A tyrosine on one of the target's helices sits at the heart of this binding site, with nonpolar residues beside it and a more polar patch nearby. The target is a DUF3888 domain-containing protein from Bacillaceae, and the binder is a nanobody of 118 residues.

Target sequence: MKMGKKDVIEEKLLRFAAPNLYQKMVDVFSSYNIHSYDIYATVVKQEKGYDLTLRFSQSFSQSVTAFVSFEQAKNPDEEVTSFLKETAEKCKNQLISDYYKMIKL

Starting nanobody: EVQLVESGGGLVQPGGSLTLSCAASGFTAGDSLVAWYRQAPGKKRELVAGVLRYDGALYMDSVKGRFTISRDNAKNSVYLQMNSLRAEDTAVYYCAAAVPGKGPRSYWGQGTLVTVSS

The two are predicted to dock like this:
Amino acid sequence: MKMGKKDVIEEKLLRFAAPNLYQKMVDVFSSYNIHSYDIYATVVKQEKGYDLTLRFSQSFSQSVTAFVSFEQAKNPDEEVTSFLKETAEKCKNQLISDYYKMIKL
Amino acid sequence: EVQLVESGGGLVQPGGSLTLSCAASGFTAGDSLVAWYRQAPGKKRELVAGVLRYDGALYMDSVKGRFTISRDNAKNSVYLQMNSLRAEDTAVYYCAAAVPGKGPRSYWGQGTLVTVSS
């Protein structure tokens, strides 16, 4: 029955579900000196692609989400690369903000 | 008692190198938010580099490629390797931590002076 499928929304690790996209994320974030373990990347499979969620910051309190087609997951294009760069910049800025809060504490 | 003690500062010529050490006691540095900051005379204190979880690091653009932050959990210490030093790197360098379970306060060392002079 359709109700059973809707009750099980399976979030999977990006590394296992879409290895080429994962490697692209690693490459982009490494240029910002952000290790892949500091990003919690998951996907939910949809009809024509993935809903990709990247979580970052202390306690993974910040997140961004984007849809990525199956073709983009296999062959990351400029749209995906731009999204990853924008996310890495947000992560860097949030981490900088977190460290500057220590001066005021 | 939480304590941070910096060491390794000194006088060095431009292009030279220094290693700064931050020895932590009274808390586990590997479980804490730890970073290096610096303050030049007449300037605001600024972030230099921070240790991320899982071996990652954050560097400000002014030091990227020249400085390396690292952690030694066995010695409960954080280090800053500074290479290709420039006159503008002259500052008092501080190690600081935000410690889980110790409230919203941050903890600071007394600082170690780095002078880069010809």
């Amino acid at each position: 029955m359709k109700m059973g499928k809707k009750d099980v929304i399976e979030e999977k690790l990006l590394r296992f579900a879409a290895p080429n996209l994962y490697q692209k994320m690693v490459d982009v974030f490494s240029s910002y000196n952000i290790h892949s373990y500091d990003i919690y990347a998951t996907v939910v499979k949809q009809e024509k692609g993935y809903d990709l969620t990247l979580r970052f910051s202390q306690s993974f309190s910040q997140s961004v989400t984007a849809f990525v087609s199956f073709e983009q997951a296999k062959n990351p294009d400029e749209e995906v690369t731009s999204f990853l760069k924008e996310t890495a910049e947000k992560c860097k800025n949030q981490l900088i903000s977190d460290y500057y809060k220590m001066i005021k504490l | 008692e939480v304590q941070l003690v910096e060491s390794g500062g000194g006088l060095v010529q431009p292009g030279g190198s220094l290693t700064l050490s931050c020895a932590a006691s009274g808390f586990t540095a590997g479980d804490s938010l730890v970073a290096w900051y610096r303050q030049a005379p007449g300037k605001k204190r600024e972030l230099v580099a921070g240790v991320l979880r899982y071996d990652g690091a954050l560097y400000m653009d002014s030091v990227k490629g020249r400085f390396t932050i690292s952690r030694d959990n066995a010695k409960n210490s954080v280090y800053l390797q500074m290479n290709s030093l420039r006159a503008e790197d002259t500052a008092v360098y501080y190690c600081a931590a935000a410690v889980p379970g110790k409230g919203p306060r941050s903890y600071w060392g007394q600082g170690t002076l780095v002078t880069v002079s010809s």

That tyrosine is the target's Y99. At the start, the binder's L33, A35, Y37, L47 and L58 gather around it, CDR2 reaches toward the target's N33 and D38, and CDR3 meets the target's M102. Numbering is sequential along each chain and follows no antibody scheme. All structures here are predicted, and every outcome comes from comparing computed interfaces, with nothing measured. Each step alters the working design, meaning the best one so far.

The binder's G56, in CDR2, only grazes the target's H35 and D38. What is your call on G56->D: keep, cut, or indifferent?

Cut; predicted binding worsens. The variant has no reliably modelled position on the target. A likely reason is that the new carboxylate would sit near the target's D38, where like charges repel.

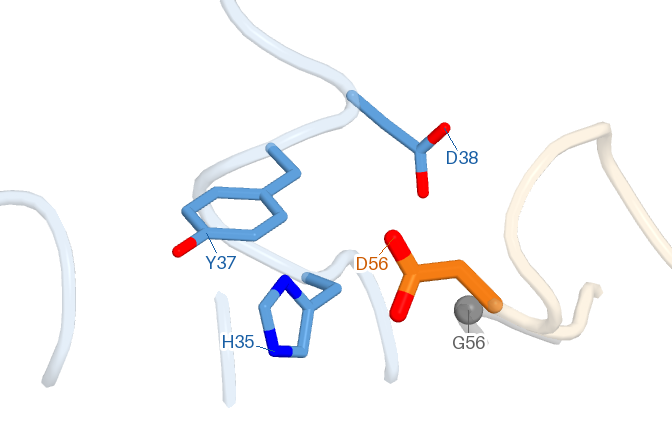
G56->D is laid onto the earlier pose, with the old residue in gray, the new side chain in orange and the target's H35, Y37 and D38 in blue. Here and below, any dashes link polar atoms that lie close in one sampled model; a bond that most other predictions lack is treated as absent in the text.

The binder's L58, in CDR2, rests against the target's L95, I96 and Y99, while R105 in CDR3 brushes the target's L105. What do L58->W and R105->F do to binding?

They are predicted to impair it and are dropped. No dependable complex emerges. Tryptophan may be too large for the space leucine occupies, though the two substitutions cannot be judged separately.

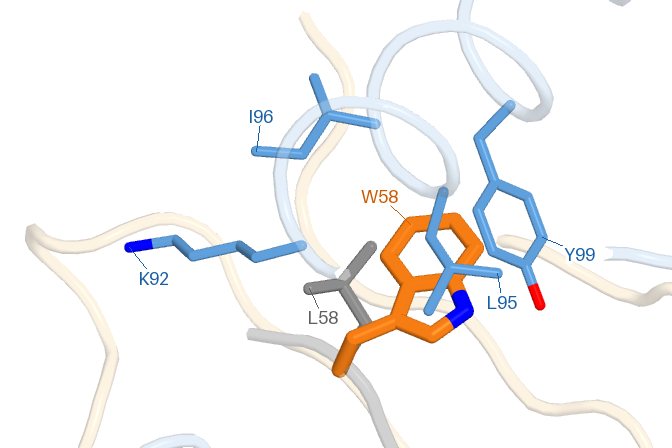
L58->W is laid onto the earlier pose beside the target's K92, L95, I96 and Y99.

In CDR1, the binder's L33 lies against the target's Y99 and M102. In CDR2, R53 hydrogen-bonds through its backbone to the target's D38, and A57 just reaches the target's N33. Would L33->W, R53->Y and A57->N together mature affinity?

No, they erode predicted affinity, so the starting design stays. The binder's placement becomes uncertain. Two new aromatic side chains could crowd the interface, but no single substitution can be blamed.

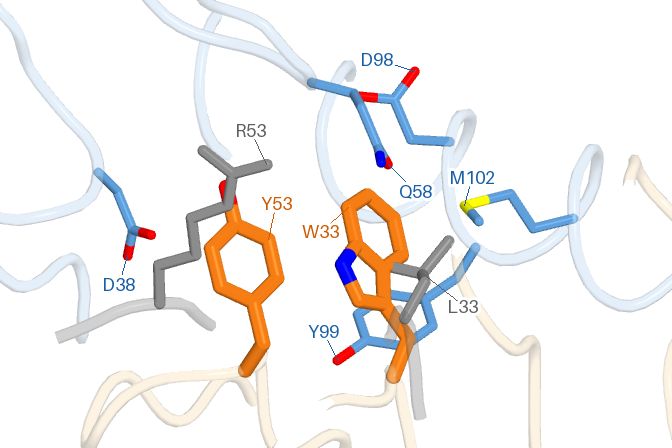
L33->W and R53->Y are shown with the target's D38, Q58, Y99 and M102.

The binder's G56 still makes only glancing contact with the target's H35 and D38. Is G56->S one to keep, one to cut, or a matter of indifference?

Keep; modelled binding improves, and S56 enters the working design. The serine nestles against the target's I34 and D38, hydrogen-bonds to the backbone of the target's H35, and bonds to D38 through both side chain and backbone. A small, neutral hydroxyl seems well matched to this polar patch. The gain comes even though the binder's K64 now lies near the like charge of the target's K92.

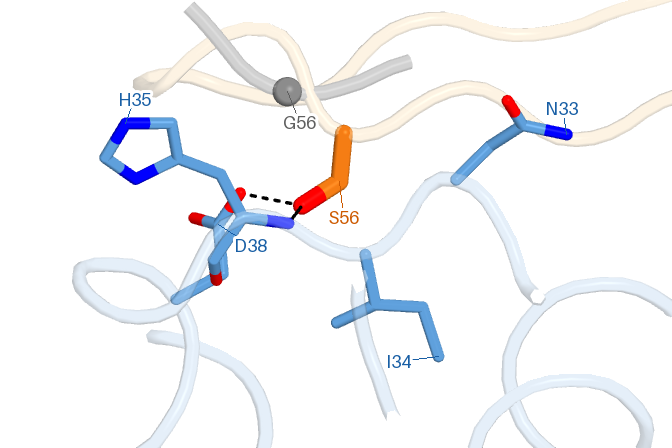
G56->S is shown with the target's N33, I34, H35 and D38.

The binder's V51, in CDR2, forms a backbone hydrogen bond to the target's Y99. Can you explain what V51->A does to binding?

It impairs predicted binding, so valine stays. Alanine preserves that bond, but the binder's S56 loses its close fit against the target's I34 and D38, along with its backbone bond to D38. The valine side chain probably helps hold CDR2 in shape.

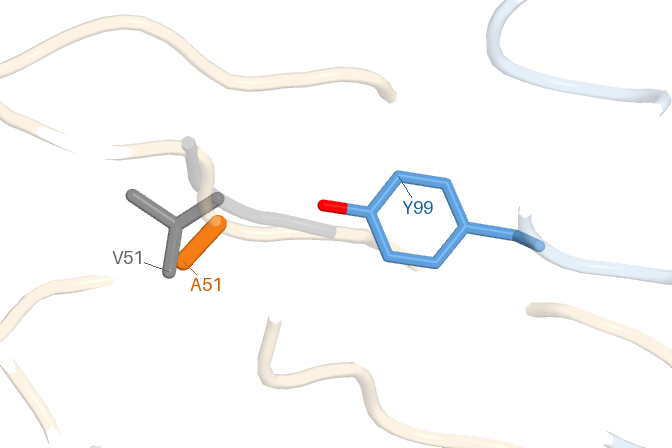
V51->A is shown with the target's Y99.

In the working design, R53 skims the target's D38, Y54 lies across the target's H35, Y37 and D38, and A57 shares a backbone-to-backbone hydrogen bond with the target's N33. Would R53->T, Y54->I and A57->Y count as affinity-maturing?

No, computed affinity falls sharply, and the set is discarded. No convincing bound arrangement is found. Changing three CDR2 residues at once may distort the loop, but the cause is unresolved.

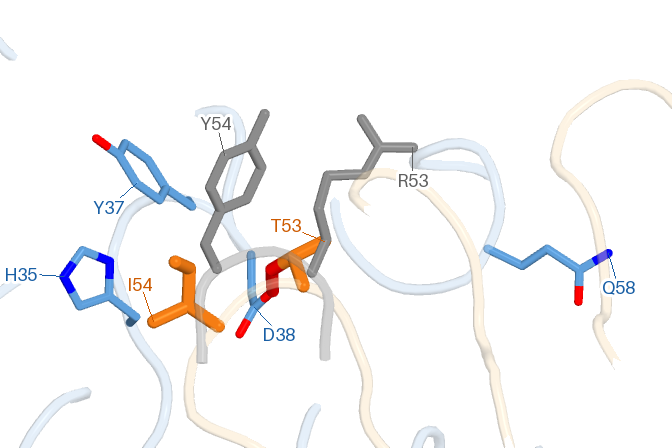
Y54->I and R53->T are shown with the target's H35, Y37, D38 and Q58.

The binder's S56 engages the target's I34, H35 and D38; L58 meets the target's K92, L95, I96 and Y99; and A98, in CDR3, leans on the target's M102. What is your call on S56->I, L58->W and A98->W?

Cut; predicted binding is far worse, and the binder cannot be placed with confidence. Isoleucine lacks serine's hydroxyl, and every substitution adds bulk where the proteins already touch, so lost hydrogen bonding and crowding are both plausible.

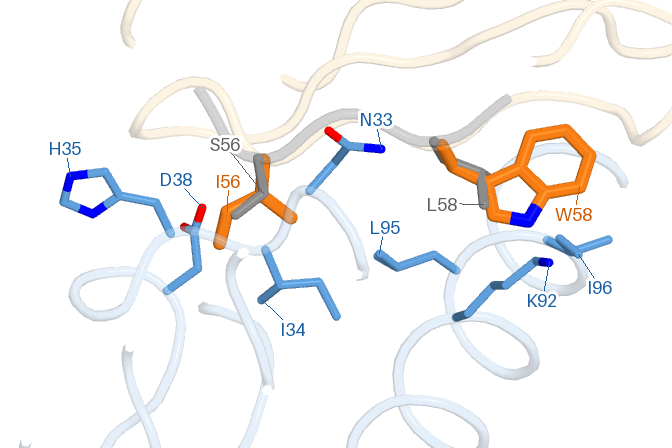
S56->I and L58->W are laid onto the earlier pose near the target's I34, H35, D38, K92, L95 and I96.

The binder's V34, in CDR1, hardly reaches the target's Y99. Its Y54 covers the target's H35, Y37 and D38, and its L58 sits on the target's K92, L95, I96 and Y99. How do V34->S, Y54->G and L58->V affect binding?

They leave predicted binding about unchanged and are not carried forward. S34 remains marginal, G54 makes a backbone hydrogen bond to the target's D38, and V58 keeps leucine's partners. The binder's L33, L47 and L52 gain contact with the target's Q58, I96 and Y99, respectively. Either the ring at 54 contributes little or the other changes offset its loss.

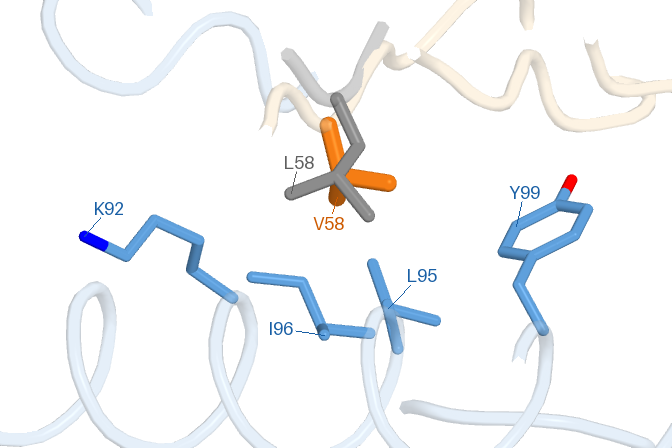
L58->V is shown with the target's K92, L95, I96 and Y99.

The binder's G50, in CDR2, and A96, in CDR3, lightly touch the target's Y99 and M102, respectively, while Y54 rests on the target's H35, Y37 and D38. Do G50->W, Y54->T and A96->I mature affinity?

No, they severely erode expected affinity and are set aside. The complex is too uncertain for contacts to be read. Since the ring at 54 can be lost in another combination, suspicion falls on the added bulk at 50 and 96, though neither is isolated.

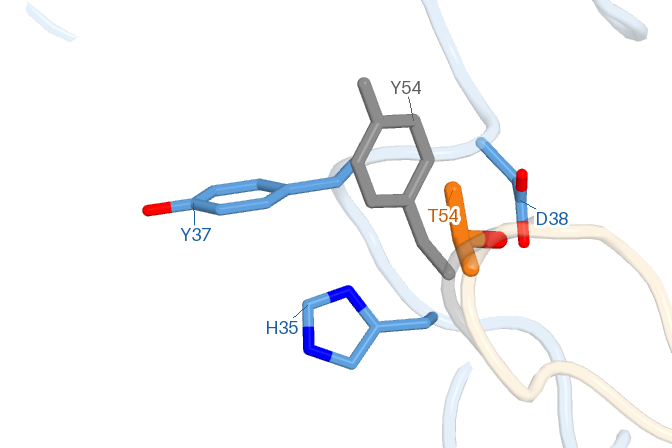
Y54->T is laid onto the earlier pose beside the target's H35, Y37 and D38.

The backbone of the binder's A57 hydrogen-bonds to that of the target's N33. For A57->G, would you say keep, cut, or indifferent?

Cut; computed binding worsens. Glycine merely brushes N33, without the bond, and the binder's S56 no longer rests on the target's I34. Glycine's flexibility probably loosens this stretch of CDR2, which illustrates how a backbone contact can depend on a side chain.

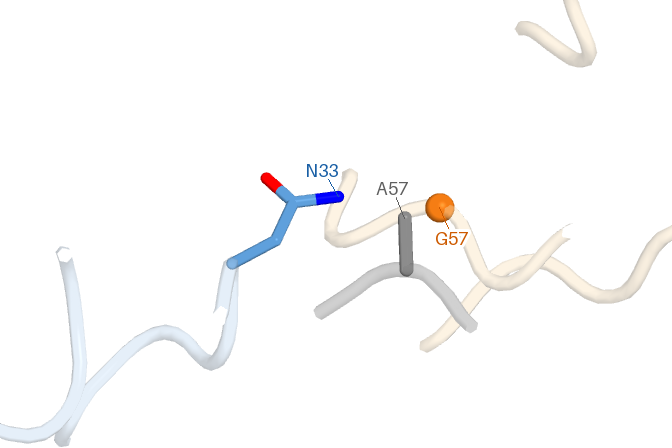
A57->G is shown with the target's N33.

The binder's L52, in CDR2, fits against the target's D38 and L95. What does L52->H do to binding?

It is predicted to impair binding, so leucine remains. Histidine stays against D38 and hydrogen-bonds to it but gives up L95, while the binder's L33 picks up the target's Q58. The contacts alone do not settle the cause; a rigid ring may fit this spot poorly.

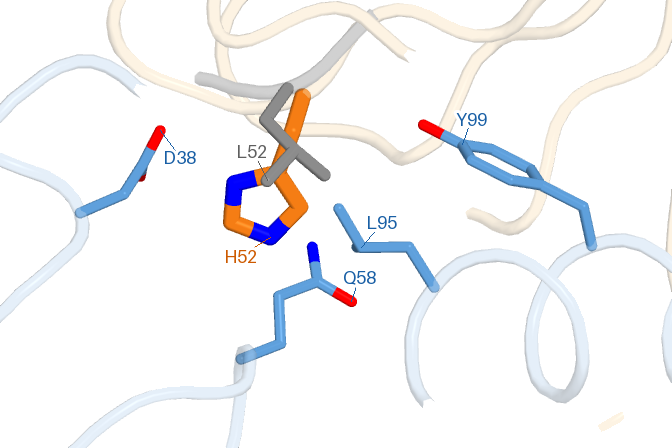
L52->H is shown with the target's D38, Q58, L95 and Y99.

The binder's A35, in CDR1, tucks against the target's Y99, and L52 still meets the target's D38 and L95. Would A35->V with L52->Y be an affinity-maturing step?

No, predicted affinity drops steeply, and neither is kept. No trustworthy docking arrangement appears. Valine could crowd the target's Y99, and tyrosine again puts a ring at 52; either or both may be responsible.

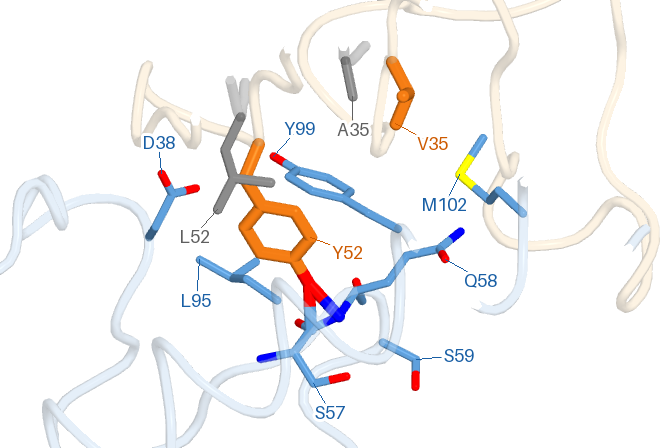
L52->Y and A35->V are shown with the target's D38, Q58, L95, Y99 and M102.

With the binder's L52 against the target's D38 and L95, and A57 bonded to the backbone of the target's N33, what is your call on L52->I plus A57->T?

Keep; predicted binding improves, and both join the working design. I52 retains leucine's partners. T57 preserves the N33 bond and adds one from its backbone to the target's K92, while the binder's V34 gains a backbone bond to the target's Y99. Both new side chains branch close to the backbone and may steady CDR2, though their shares of the gain are unknown.

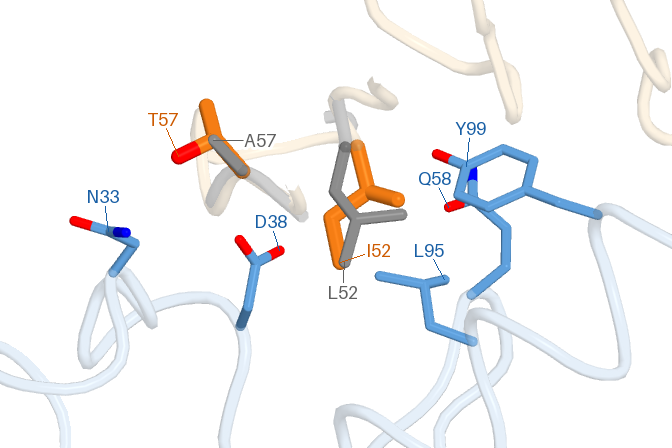
L52->I and A57->T are shown with the target's N33, D38, L95 and Y99.

The binder's L33 now touches the target's Q58 and Y99, I52 lies on the target's D38 and L95, and K102 in CDR3 has no consistent partner. What do L33->R, I52->T and K102->E do to binding?

They enhance modelled binding, and all three are carried forward. R33 rests on Y99, T52 both touches and hydrogen-bonds to D38, and E102 still lacks a steady contact. The binder's M60 gains the target's I96, although backbone bonds from V34 to the target's Y99, and from Y54 and S56 to the target's D38, disappear. Threonine may supply a hydrogen bond without histidine's bulk, but the credit belongs to the set.

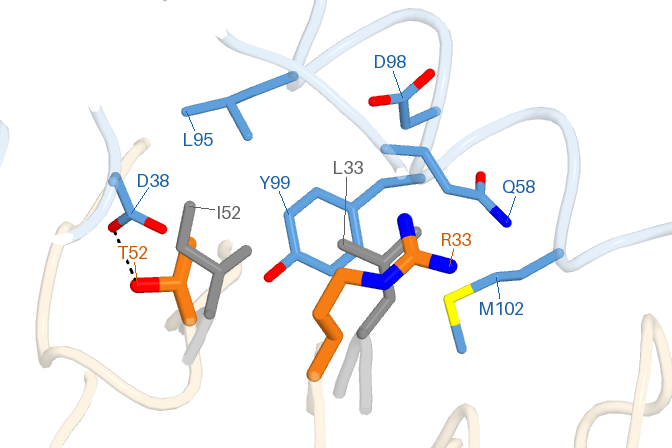
L33->R and I52->T are shown with the target's D38, Q58, L95, D98 and Y99.

In the binder's CDR3, A97 grazes the target's M102 and A98 sits against it. Would A97->K and A98->M mature affinity?

No, they greatly erode computed affinity and are rejected. K97 still only grazes M102 and M98 still lies against it, so the contacts do not explain the loss. The longer side chains might strain the base of CDR3.

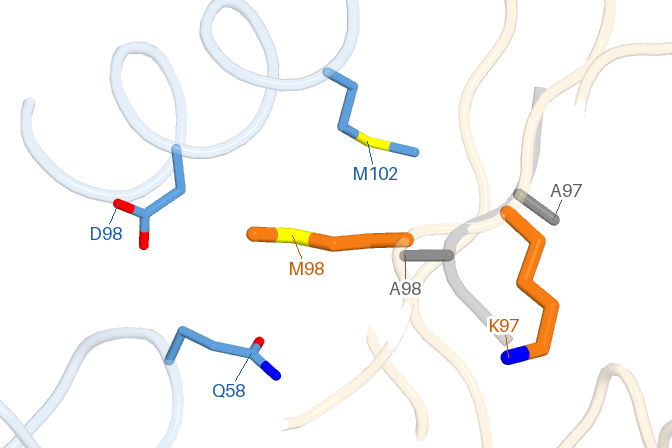
A98->M and A97->K are shown with the target's Q58, D98 and M102.

The binder's L58 lies along the target's L95, I96 and Y99. How would you call L58->I: keep, cut, or indifferent?

Indifferent; predicted binding is essentially flat, and the working design retains leucine. Isoleucine touches the same residues and also the target's K92. Together with the earlier valine, this suggests that the surface accepts various branched aliphatic side chains.

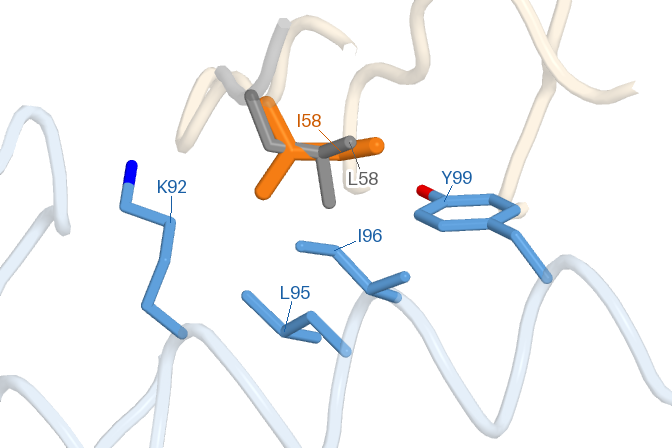
L58->I is shown with the target's K92, L95, I96 and Y99.

The binder's R33 leans on the target's Y99, which its G50 only just reaches. Can you explain how R33->Y and G50->L affect binding?

They are expected to impair it severely, and both are dropped. The binder finds no well-defined position. As in earlier combinations with an aromatic at 33 or bulk at 50, crowding around the target's Y99 is plausible, but neither substitution is tested alone.

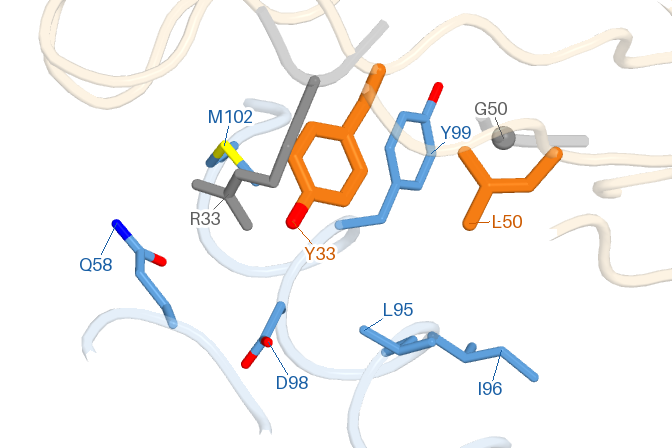
R33->Y and G50->L are shown with the target's Q58, L95, I96, Y99 and M102.

The best design overall carries L33->R, L52->T, G56->S, A57->T and K102->E. Its predicted binding is far better than that of the starting nanobody, and its interface is modelled with moderate confidence.

Final nanobody: EVQLVESGGGLVQPGGSLTLSCAASGFTAGDSRVAWYRQAPGKKRELVAGVTRYDSTLYMDSVKGRFTISRDNAKNSVYLQMNSLRAEDTAVYYCAAAVPGEGPRSYWGQGTLVTVSS

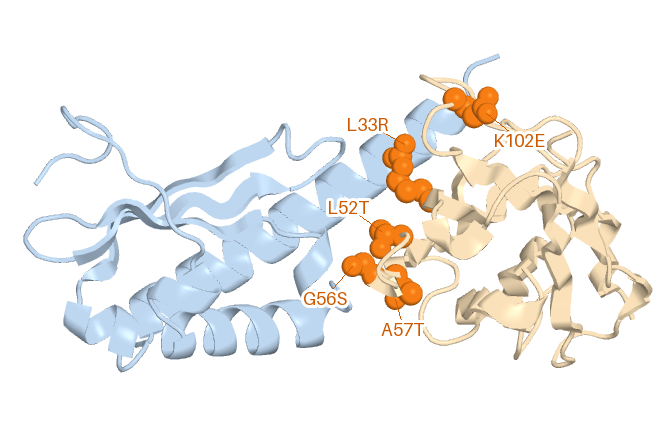
The whole final complex is shown with the target in pale blue, the binder in pale orange and the side chains that differ from the start as orange spheres.

The predictions favor a binder that surrounds the target's Y99 while leaving it room. The binder's R33, A35, Y37, L47 and L58 form that enclosure, and V51 adds a backbone hydrogen bond. Nonpolar and aromatic framework residues Y37, L47, M60 and W108 cover the target's I96, Y100 and I103, while the binder's A98 and S106 meet the target's M102. Position 58 appears to suit a branched aliphatic side chain.

At the polar patch, the predictions favor small hydroxyl side chains at binder positions 52 and 56, both hydrogen-bonding to the target's D38, with the clearest evidence for serine at 56. Valine at 51 and threonine at 57 probably support the loop and its backbone bonds. The changes to avoid are aspartate at 56, a ring at 52, and trimming 51 to alanine or 57 to glycine. On the weaker evidence of combined substitutions, the predictions also disfavor aromatics at 33, tryptophan at 58, and larger side chains at 35, 50 and 96 through 98.